Biochemist: The site on this DUF7336 domain-containing protein from Myxococcia mixes charged side chains with exposed leucine and proline. How does a nanobody cover the greasy parts without stranding the charges?

The target is MMRKVYVVQHSYEDAEGCDETKFIGVFSSDNAARGAIKRLSLQPGFCERPDDFFVDEYEVDRVHWVEGYVNQFYTPS

The starting nanobody, numbered sequentially along its chain, is EVQLVESGGGVVQPGGSLRLSCVASRIGYILEVVAWYRQTPGNQRDWLATINRAKDTVYADSVKGRFTVSRDNAKNTVYLQMNSLRPEDTALYYCRDVVYGYWGQGTLVTVSS

Predicted starting complex, target first:
Amino acid sequence: MMRKVYVVQHSYEDAEGCDETKFIGVFSSDNAARGAIKRLSLQPGFCERPDDFFVDEYEVDRVHWVEGYVNQFYTPS
Amino acid sequence: EVQLVESGGGVVQPGGSLRLSCVASRIGYILEVVAWYRQTPGNQRDWLATINRAKDTVYADSVKGRFTVSRDNAKNTVYLQMNSLRPEDTALYYCRDVVYGYWGQGTLVTVSS
């Protein structure tokens, strides 16, 4: 059985180009993740940027790297 | 799939008032937390105000005192009352479901003599 978790963050880029990321939590369901957004959306800091909540789904115990890698840099084309 | 639908935009003179409405396209979908935004050409959307189902509200400083967000939970409708309108309030106005991230198509407000 593939178990999934839902990660909630609040993240934006400030005026100097730096990422301001707050880790909110890991939830067992989409509904629980959305409940966290509902509870935080009018709280100080979060309320000024209500569109910067993100919910991302991940499979438990999934390895996203299946091969090795080498560092190699090209001019993009 | 849920869309939000804004209405009530139009042309008004400076100093005038408008009331915008926001509803969900799906029957039975409850608007929990709704934010209002506006956007002028070439700019990012600006957050204006947010209201939750309990009717708690927060406002951006730029509109505090002139704009009031409210809701009628029986009609599942959120409103933006805009008073003392100025030419710089001319924009496309959007509502957004904060919990799930659904947007509306926008309603145009023009403040011009």
């Amino acid at each position: 059985m593939m178990r999934k978790v839902y990660v909630v963050q609040h993240s934006y880029e400030d005026a100097e180009g730096c990422d301001e990321t707050k880790f909110i939590g890991v939830f067992s369901s989409d509904n629980a993740a959305r409940g966290a957004i509902k509870r935080l959306s009018l709280q100080p800091g979060f309320c000024e940027r209500p569109d910067d909540f993100f919910v991302d789904e991940y499979e438990v115990d999934r390895v996203h790297w299946v091969e090795g890698y080498v560092n190699q840099f090209y001019t993009p084309s | 799939e849920v869309q939000l639908v804004e209405s009530g935009g139009g042309v008004v003179q400076p100093g005038g008032s408008l009331r915008l409405s926001c509803v969900a396209s799906r029957i039975g979908y409850i608007l929990e937390v709704v934010a209002w935004y506006r956007q002028t050409p070439g700019n990012q959307r600006d957050w204006l105000a947010t209201i939750n189902r309990a009717k708690d509200t927060v406002y951006a400083d730029s509109v505090k005192g002139r704009f009031t967000v409210s809701r009628d939970n029986a009609k599942n409708t959120v409103y933006l009352q805009m008073n003392s309108l100025r030419p710089e309030d001319t924009a496309l106005y959007y509502c957004r479901d904060v919990v799930y991230g659904y947007w509306g198509q926008g309603t145009l407000v023009t403040v011009s003599s």

Structural biologist: Every structure and effect on binding here is a model's estimate, not a measurement. Each step is compared with the reference, the best design so far, and all substitutions are in the binder.

Biochemist: Take Asn52→Arg in CDR2 with Arg96→Ser in CDR3. Is the predicted binder stronger or weaker than the starting design?

Structural biologist: Much weaker, with no reliable pose. Asn52 lies against target Leu42, while Arg96 touches target Asp51 and hydrogen-bonds to the backbone of target Pro50. Serine probably cannot reach that far, and arginine may suit the leucine poorly.

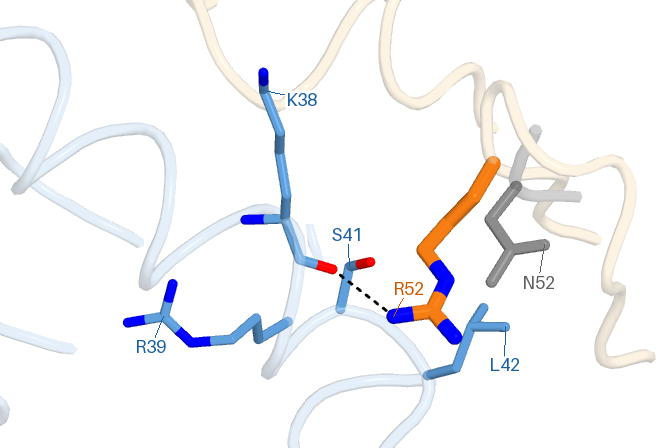
Asn52→Arg near target Lys38 and Leu42, with the old side chain gray, the new one orange and target residues blue. Here and below, any dashes link polar atoms that lie close in one sampled model; only those that persist from model to model count as bonds in the text.

Biochemist: Would Val33→Trp in CDR1, with Asn52→Tyr and Thr57→Gly in CDR2, make modelled binding worse or better?

Structural biologist: Far worse, and the placement becomes uncertain. Val33 rests on target Lys38, Asn52 on target Leu42, and Thr57 grazes that leucine. The large rings may crowd this surface.

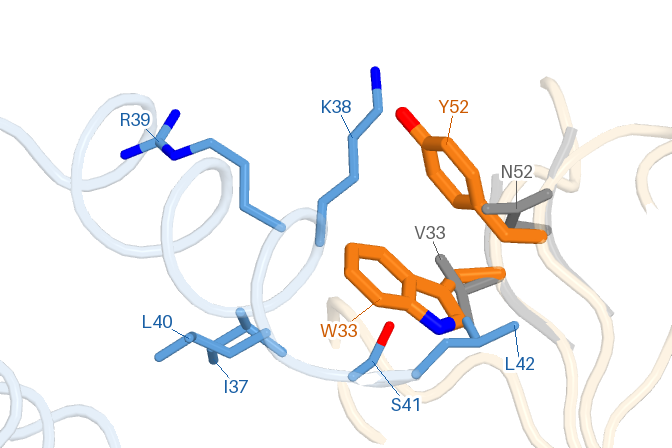
Val33→Trp and Asn52→Tyr, overlaid on the reference pose near target Lys38 and Leu42.

Biochemist: Characterise the predicted effect of Thr50→Ser in CDR2 with Val99→Ile in CDR3.

Structural biologist: Favourable, so this becomes the reference. Ser50 still meets target Leu42. Ile99 keeps valine's backbone hydrogen bond to target Arg34 and its packing against Arg34 and Lys38, and also reaches target Ile37. The extra carbon plausibly improves hydrophobic contact, though serine may contribute too.

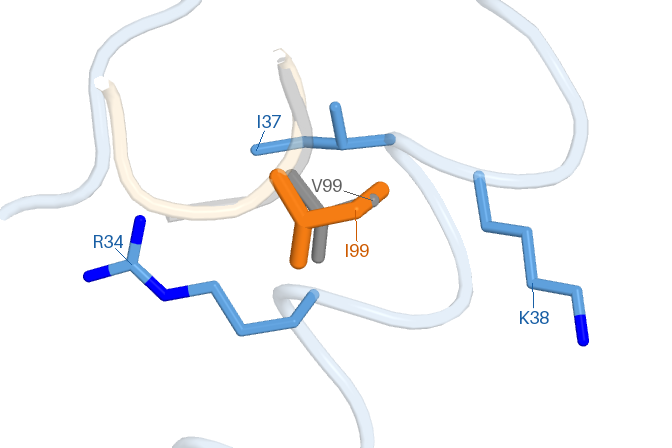
Val99→Ile beside target Arg34, Ile37 and Lys38.

Biochemist: Do Val33→Tyr and Arg96→Gln give the target a stronger predicted partner?

Structural biologist: No, a far weaker one, without a dependable pose. Tyrosine may be too large beside target Lys38, and glutamine gives up the positive charge near target Asp51. Either could be responsible.

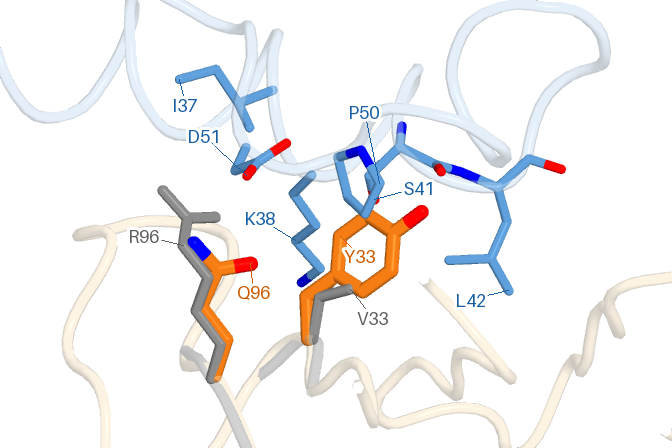
Val33→Tyr and Arg96→Gln, overlaid on the reference pose near target Lys38, Pro50 and Asp51.

Biochemist: Which describes Glu32→Asp in CDR1 with Arg96→Tyr, a stronger or a weaker predicted binder?

Structural biologist: Stronger, and both are carried forward. Asp32 keeps the salt bridge to target Lys38 and now nestles against it. Tyr96 gives up the hydrogen bond to target Pro50 but still contacts Asp51. The framework joins in: binder Tyr37 gains a hydrogen bond to target Asp51, Trp103 leans on that aspartate, and Trp47 bonds to the backbone of target Cys47. I infer that this closer seating outweighs the loss of Ser50's packing on target Leu42 and Ile99's on target Ile37.

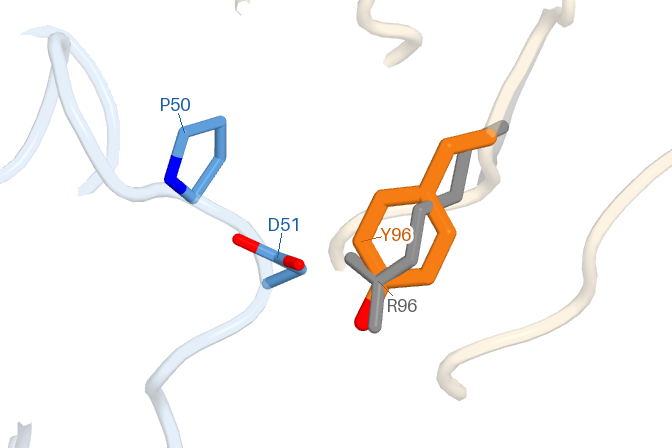
Arg96→Tyr beside target Pro50 and Asp51.

Biochemist: Would Val33→Tyr, with Tyr96→Arg and Tyr100→Gln in CDR3, be expected to bind worse or better?

Structural biologist: Much worse; the model cannot settle on a pose. Val33 only skims target Lys38, Ser41 and Leu42, yet may have no room for a ring. The aromatic contacts of Tyr96 with target Asp51 and Tyr100 with target Arg34 are also removed.

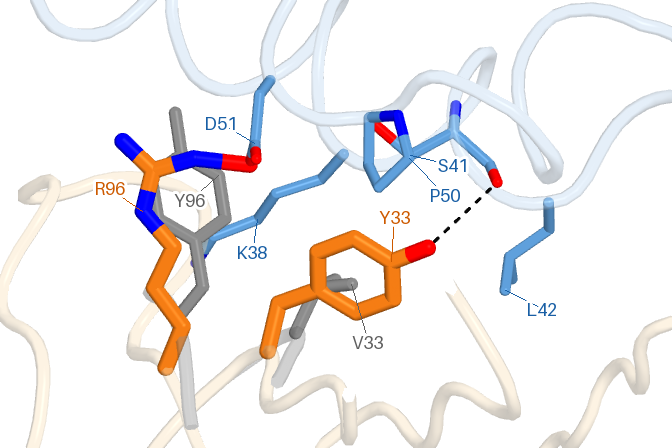
Val33→Tyr and Tyr96→Arg near target Lys38, Leu42, Pro50 and Asp51.

Biochemist: What is the computed effect of Val58→Tyr in CDR2 with Ile99→Tyr?

Structural biologist: Strongly unfavourable, with no trustworthy arrangement. Val58 fits against target Leu42 and Cys47, and Ile99 against target Arg34 and Lys38. Tyrosine at either spot could push the surfaces apart.

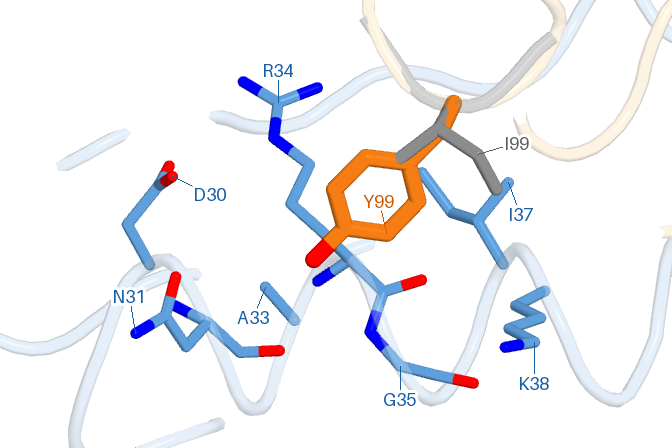
Ile99→Tyr, overlaid on the reference pose near target Arg34, Ile37 and Lys38.

Biochemist: Do Tyr96→Asn and Tyr100→Asp make a stronger partner in the model?

Structural biologist: No, a much weaker one, of uncertain orientation. The rings lying against target Asp51 and Arg34 both go. Aspartate could in principle pair with the arginine, but small polar groups probably cannot replace so much surface.

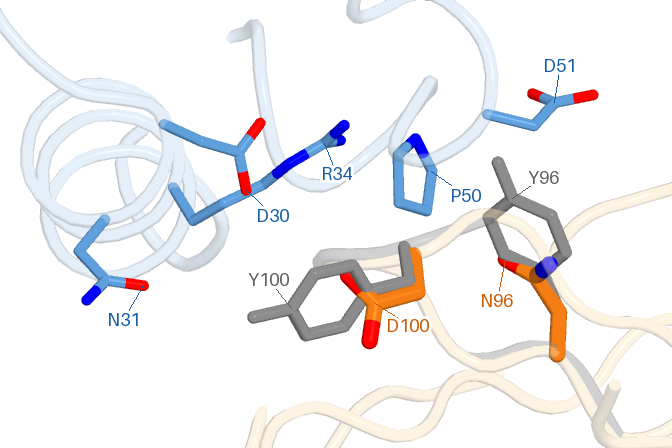
Tyr96→Asn and Tyr100→Asp, overlaid on the reference pose near target Arg34 and Asp51.

Biochemist: Is Val33→Glu with Val98→Ile in CDR3 predicted to be stronger or weaker?

Structural biologist: Far weaker, and no clear pose emerges. Although target Lys38 is nearby, glutamate may end up partly buried beside target Leu42. Val98 already touches target Pro50, so isoleucine may overfill that space.

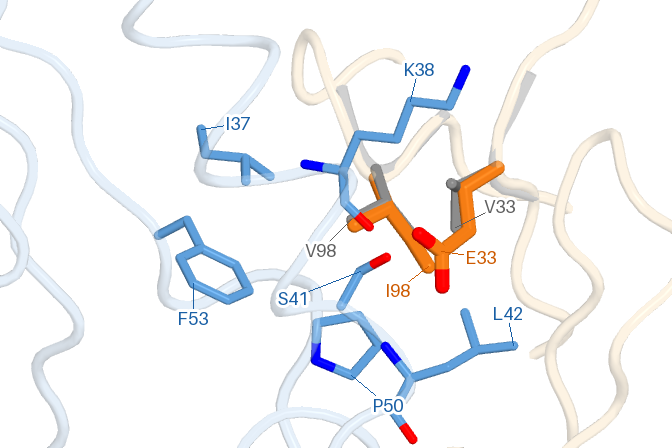
Val33→Glu and Val98→Ile, overlaid on the reference pose near target Lys38, Leu42 and Pro50.

Biochemist: Would Val33→Ile, Thr57→Lys and Ile99→Leu worsen or improve predicted binding?

Structural biologist: Worsen it greatly, leaving the docking unresolved. Isoleucine adds bulk near target Lys38, lysine brings charge near target Leu42, and leucine moves the branch that lies against target Arg34 and Lys38. The earlier contacts do not explain so large a loss.

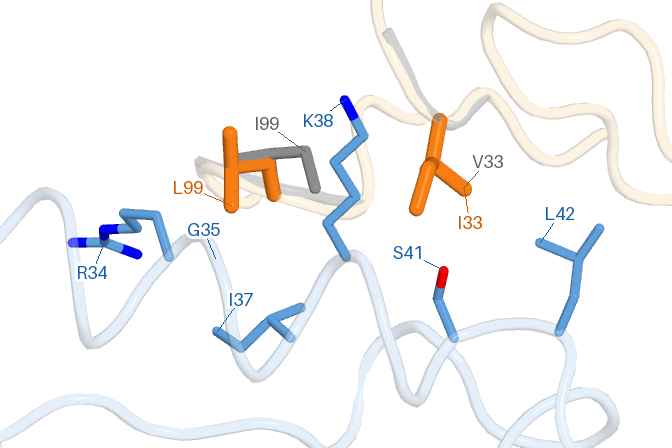
Val33→Ile and Ile99→Leu, overlaid on the reference pose near target Arg34, Lys38 and Leu42.

Biochemist: Characterise the modelled effect of Tyr96→Arg with Ile99→Val.

Structural biologist: Unfavourable. Val99 keeps isoleucine's contacts, and Arg96 regains its hydrogen bond to target Pro50. But binder Ala35 leaves that proline, Trp47 loses its bond to target Cys47, and Trp103 leaves target Asp51. This suggests that tyrosine helps its neighbours seat, although Val99 may share the cost.

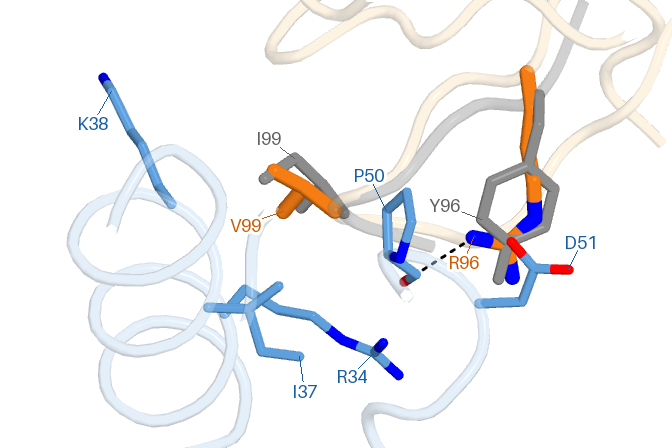
Tyr96→Arg and Ile99→Val near target Arg34, Lys38, Pro50 and Asp51.

Biochemist: Do Asp32→Ser, Thr57→Leu and Tyr100→Phe yield a stronger predicted partner?

Structural biologist: No, a far weaker one, with no convincing pose. Serine cannot form the salt bridge to target Lys38, which is my main suspect. However, leucine also adds bulk near target Leu42, and the ring on target Arg34 loses its hydroxyl.

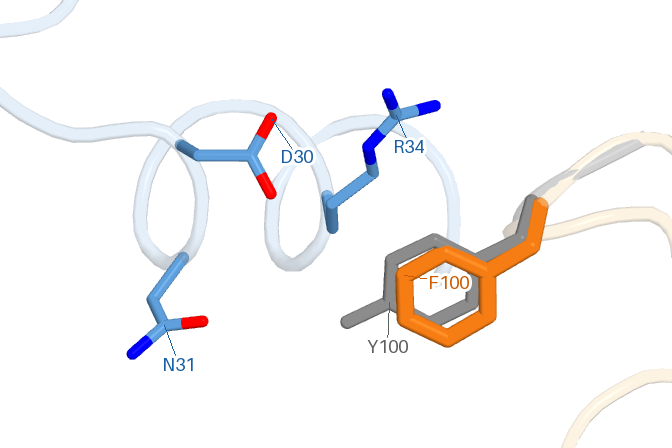
Tyr100→Phe, overlaid on the reference pose near target Asp30, Asn31 and Arg34.

Biochemist: With Arg53→Leu in CDR2, Thr57→Ala and Ile99→Thr, is the computed binder stronger or weaker?

Structural biologist: Much weaker, and it cannot be placed reliably. Arg53 has no lasting contact and Thr57 only brushes target Leu42. That points tentatively to Thr99, which puts a hydroxyl against the hydrocarbon stems of target Arg34 and Lys38.

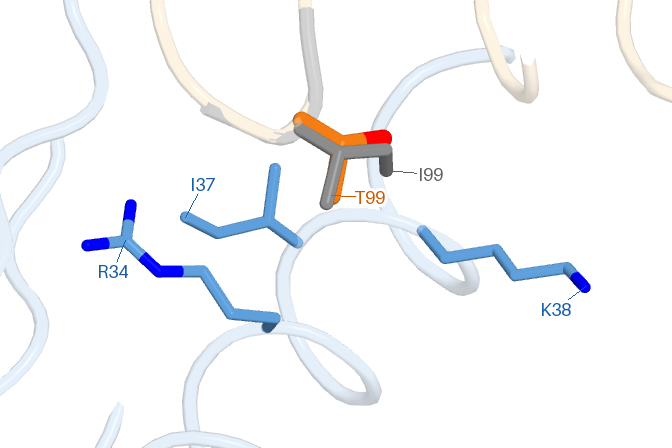
Ile99→Thr, overlaid on the reference pose near target Arg34, Ile37 and Lys38.

Biochemist: Would Ile30→Asn in CDR1, with Arg53→Leu and Lys55→Gly in CDR2, make predicted binding worse or better?

Structural biologist: Better, giving a new reference. None of the old side chains holds a steady contact, and of the new residues only Leu53 reaches the target, grazing Lys38. Contacts explain little here. Removing positive charge may ease the approach to the target's basic helix.

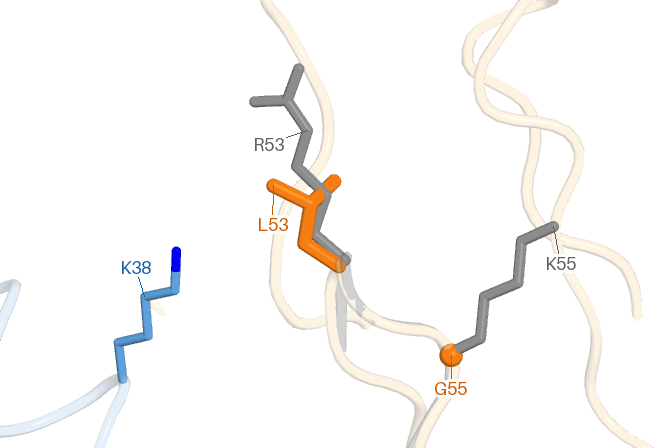
Arg53→Leu and Lys55→Gly, shown with target Lys38.

Biochemist: What is the expected effect of Asn52→Thr with Leu53→Arg?

Structural biologist: Unfavourable. Thr52 still meets target Leu42, but Arg53 loses the light touch on target Lys38, and binder Ala35 slips off target Pro50. That fits the idea of charge repulsion, without clearing threonine.

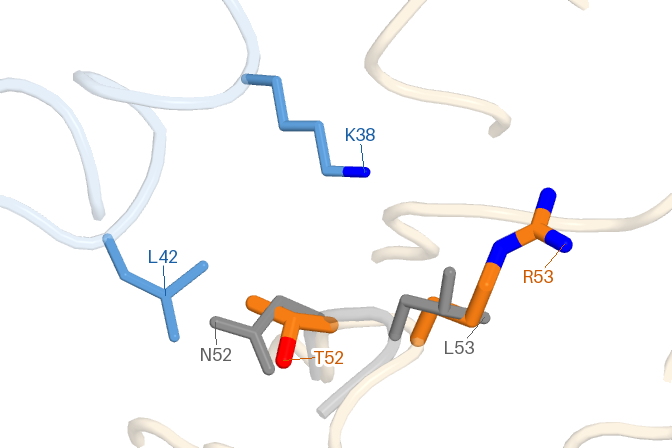
Asn52→Thr and Leu53→Arg near target Lys38 and Leu42.

Biochemist: Do Asp32→Glu and Ser50→Thr give a stronger modelled partner?

Structural biologist: No, a weaker one. Glu32 retains the salt bridge to target Lys38 but no longer lies snugly against it. Thr50 presses on target Leu42, which serine only skims, while binder Trp47 loses its hydrogen bond to target Cys47. The smaller pair seems to allow a closer fit.

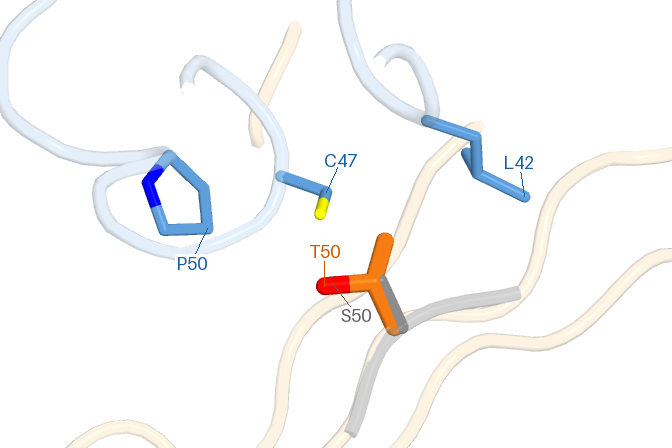
Ser50→Thr beside target Leu42, Cys47 and Pro50.

Biochemist: Is the variant with Asp32→Glu, Asp56→Ile in CDR2 and Tyr100→Leu predicted to be stronger or weaker?

Structural biologist: Far weaker, though it keeps a pose. Ile56 makes fuller contact with target Leu42 than aspartate does, but Leu100 scarcely reaches target Arg34. Glu32 again keeps only the salt bridge, and binder Ala35 leaves target Pro50. The previous step also has Glu32 and suffers less, so I suspect the missing ring, which can lie flat against arginine.

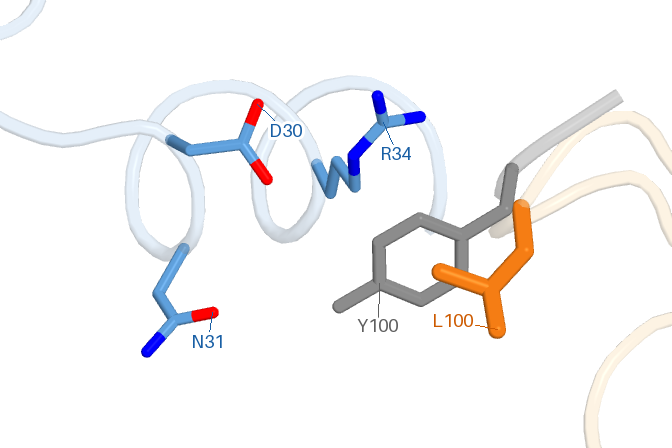
Tyr100→Leu near target Asp30, Asn31 and Arg34.

Biochemist: Would Asp32→Gly, Asp56→Tyr and Tyr96→Asn be expected to make binding worse or better?

Structural biologist: Much worse, with no credible pose. The charge paired with target Lys38 and the ring against target Asp51 both disappear, while a bulky tyrosine arrives near target Leu42. Their shares cannot be separated.

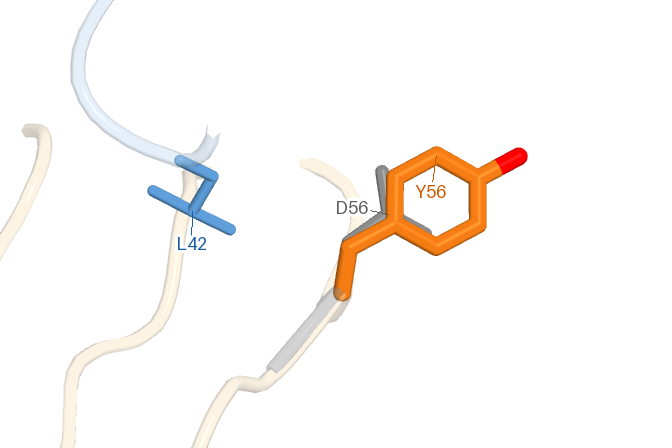
Asp56→Tyr, overlaid on the reference pose near target Leu42.

Biochemist: Which design is best overall?

Structural biologist: The one carrying Ile30→Asn, Glu32→Asp, Thr50→Ser, Arg53→Leu, Lys55→Gly, Arg96→Tyr and Val99→Ile. It is predicted to bind far better than the start, with a confidently modelled interface.

Its sequence is EVQLVESGGGVVQPGGSLRLSCVASRIGYNLDVVAWYRQTPGNQRDWLASINLAGDTVYADSVKGRFTVSRDNAKNTVYLQMNSLRPEDTALYYCYDVIYGYWGQGTLVTVSS

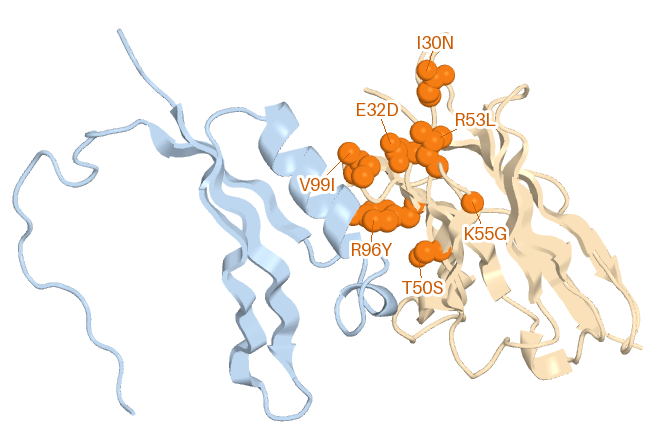
The whole final complex, with the target pale blue, the binder pale orange and the side chains that differ from the start as orange spheres.

Biochemist: So what does this target want from a binder?

Structural biologist: Along the helix bearing target Arg34 and Lys38, the predictions favour a short acid at binder position 32 for the salt bridge, a compact valine at 33, isoleucine at 99 with its backbone hydrogen bond, and tyrosine at 100 against the arginine.

Around target Cys47, Pro50 and Asp51, they favour aromatic residues, namely binder Tyr37, Trp47, Tyr96 and Trp103, with small Ala35 and Val98 against the proline. Near target Leu42, modest side chains appear to fit best: binder Ser50, Asn52 and Val58.

They argue against enlarging binder position 33, adding rings at 52, 58 or 99, dropping the acid at 32, putting small polar residues at 96 or 100, and keeping positive charge at 53 and 55. Since every substitution comes with others, these preferences are inferred from combinations.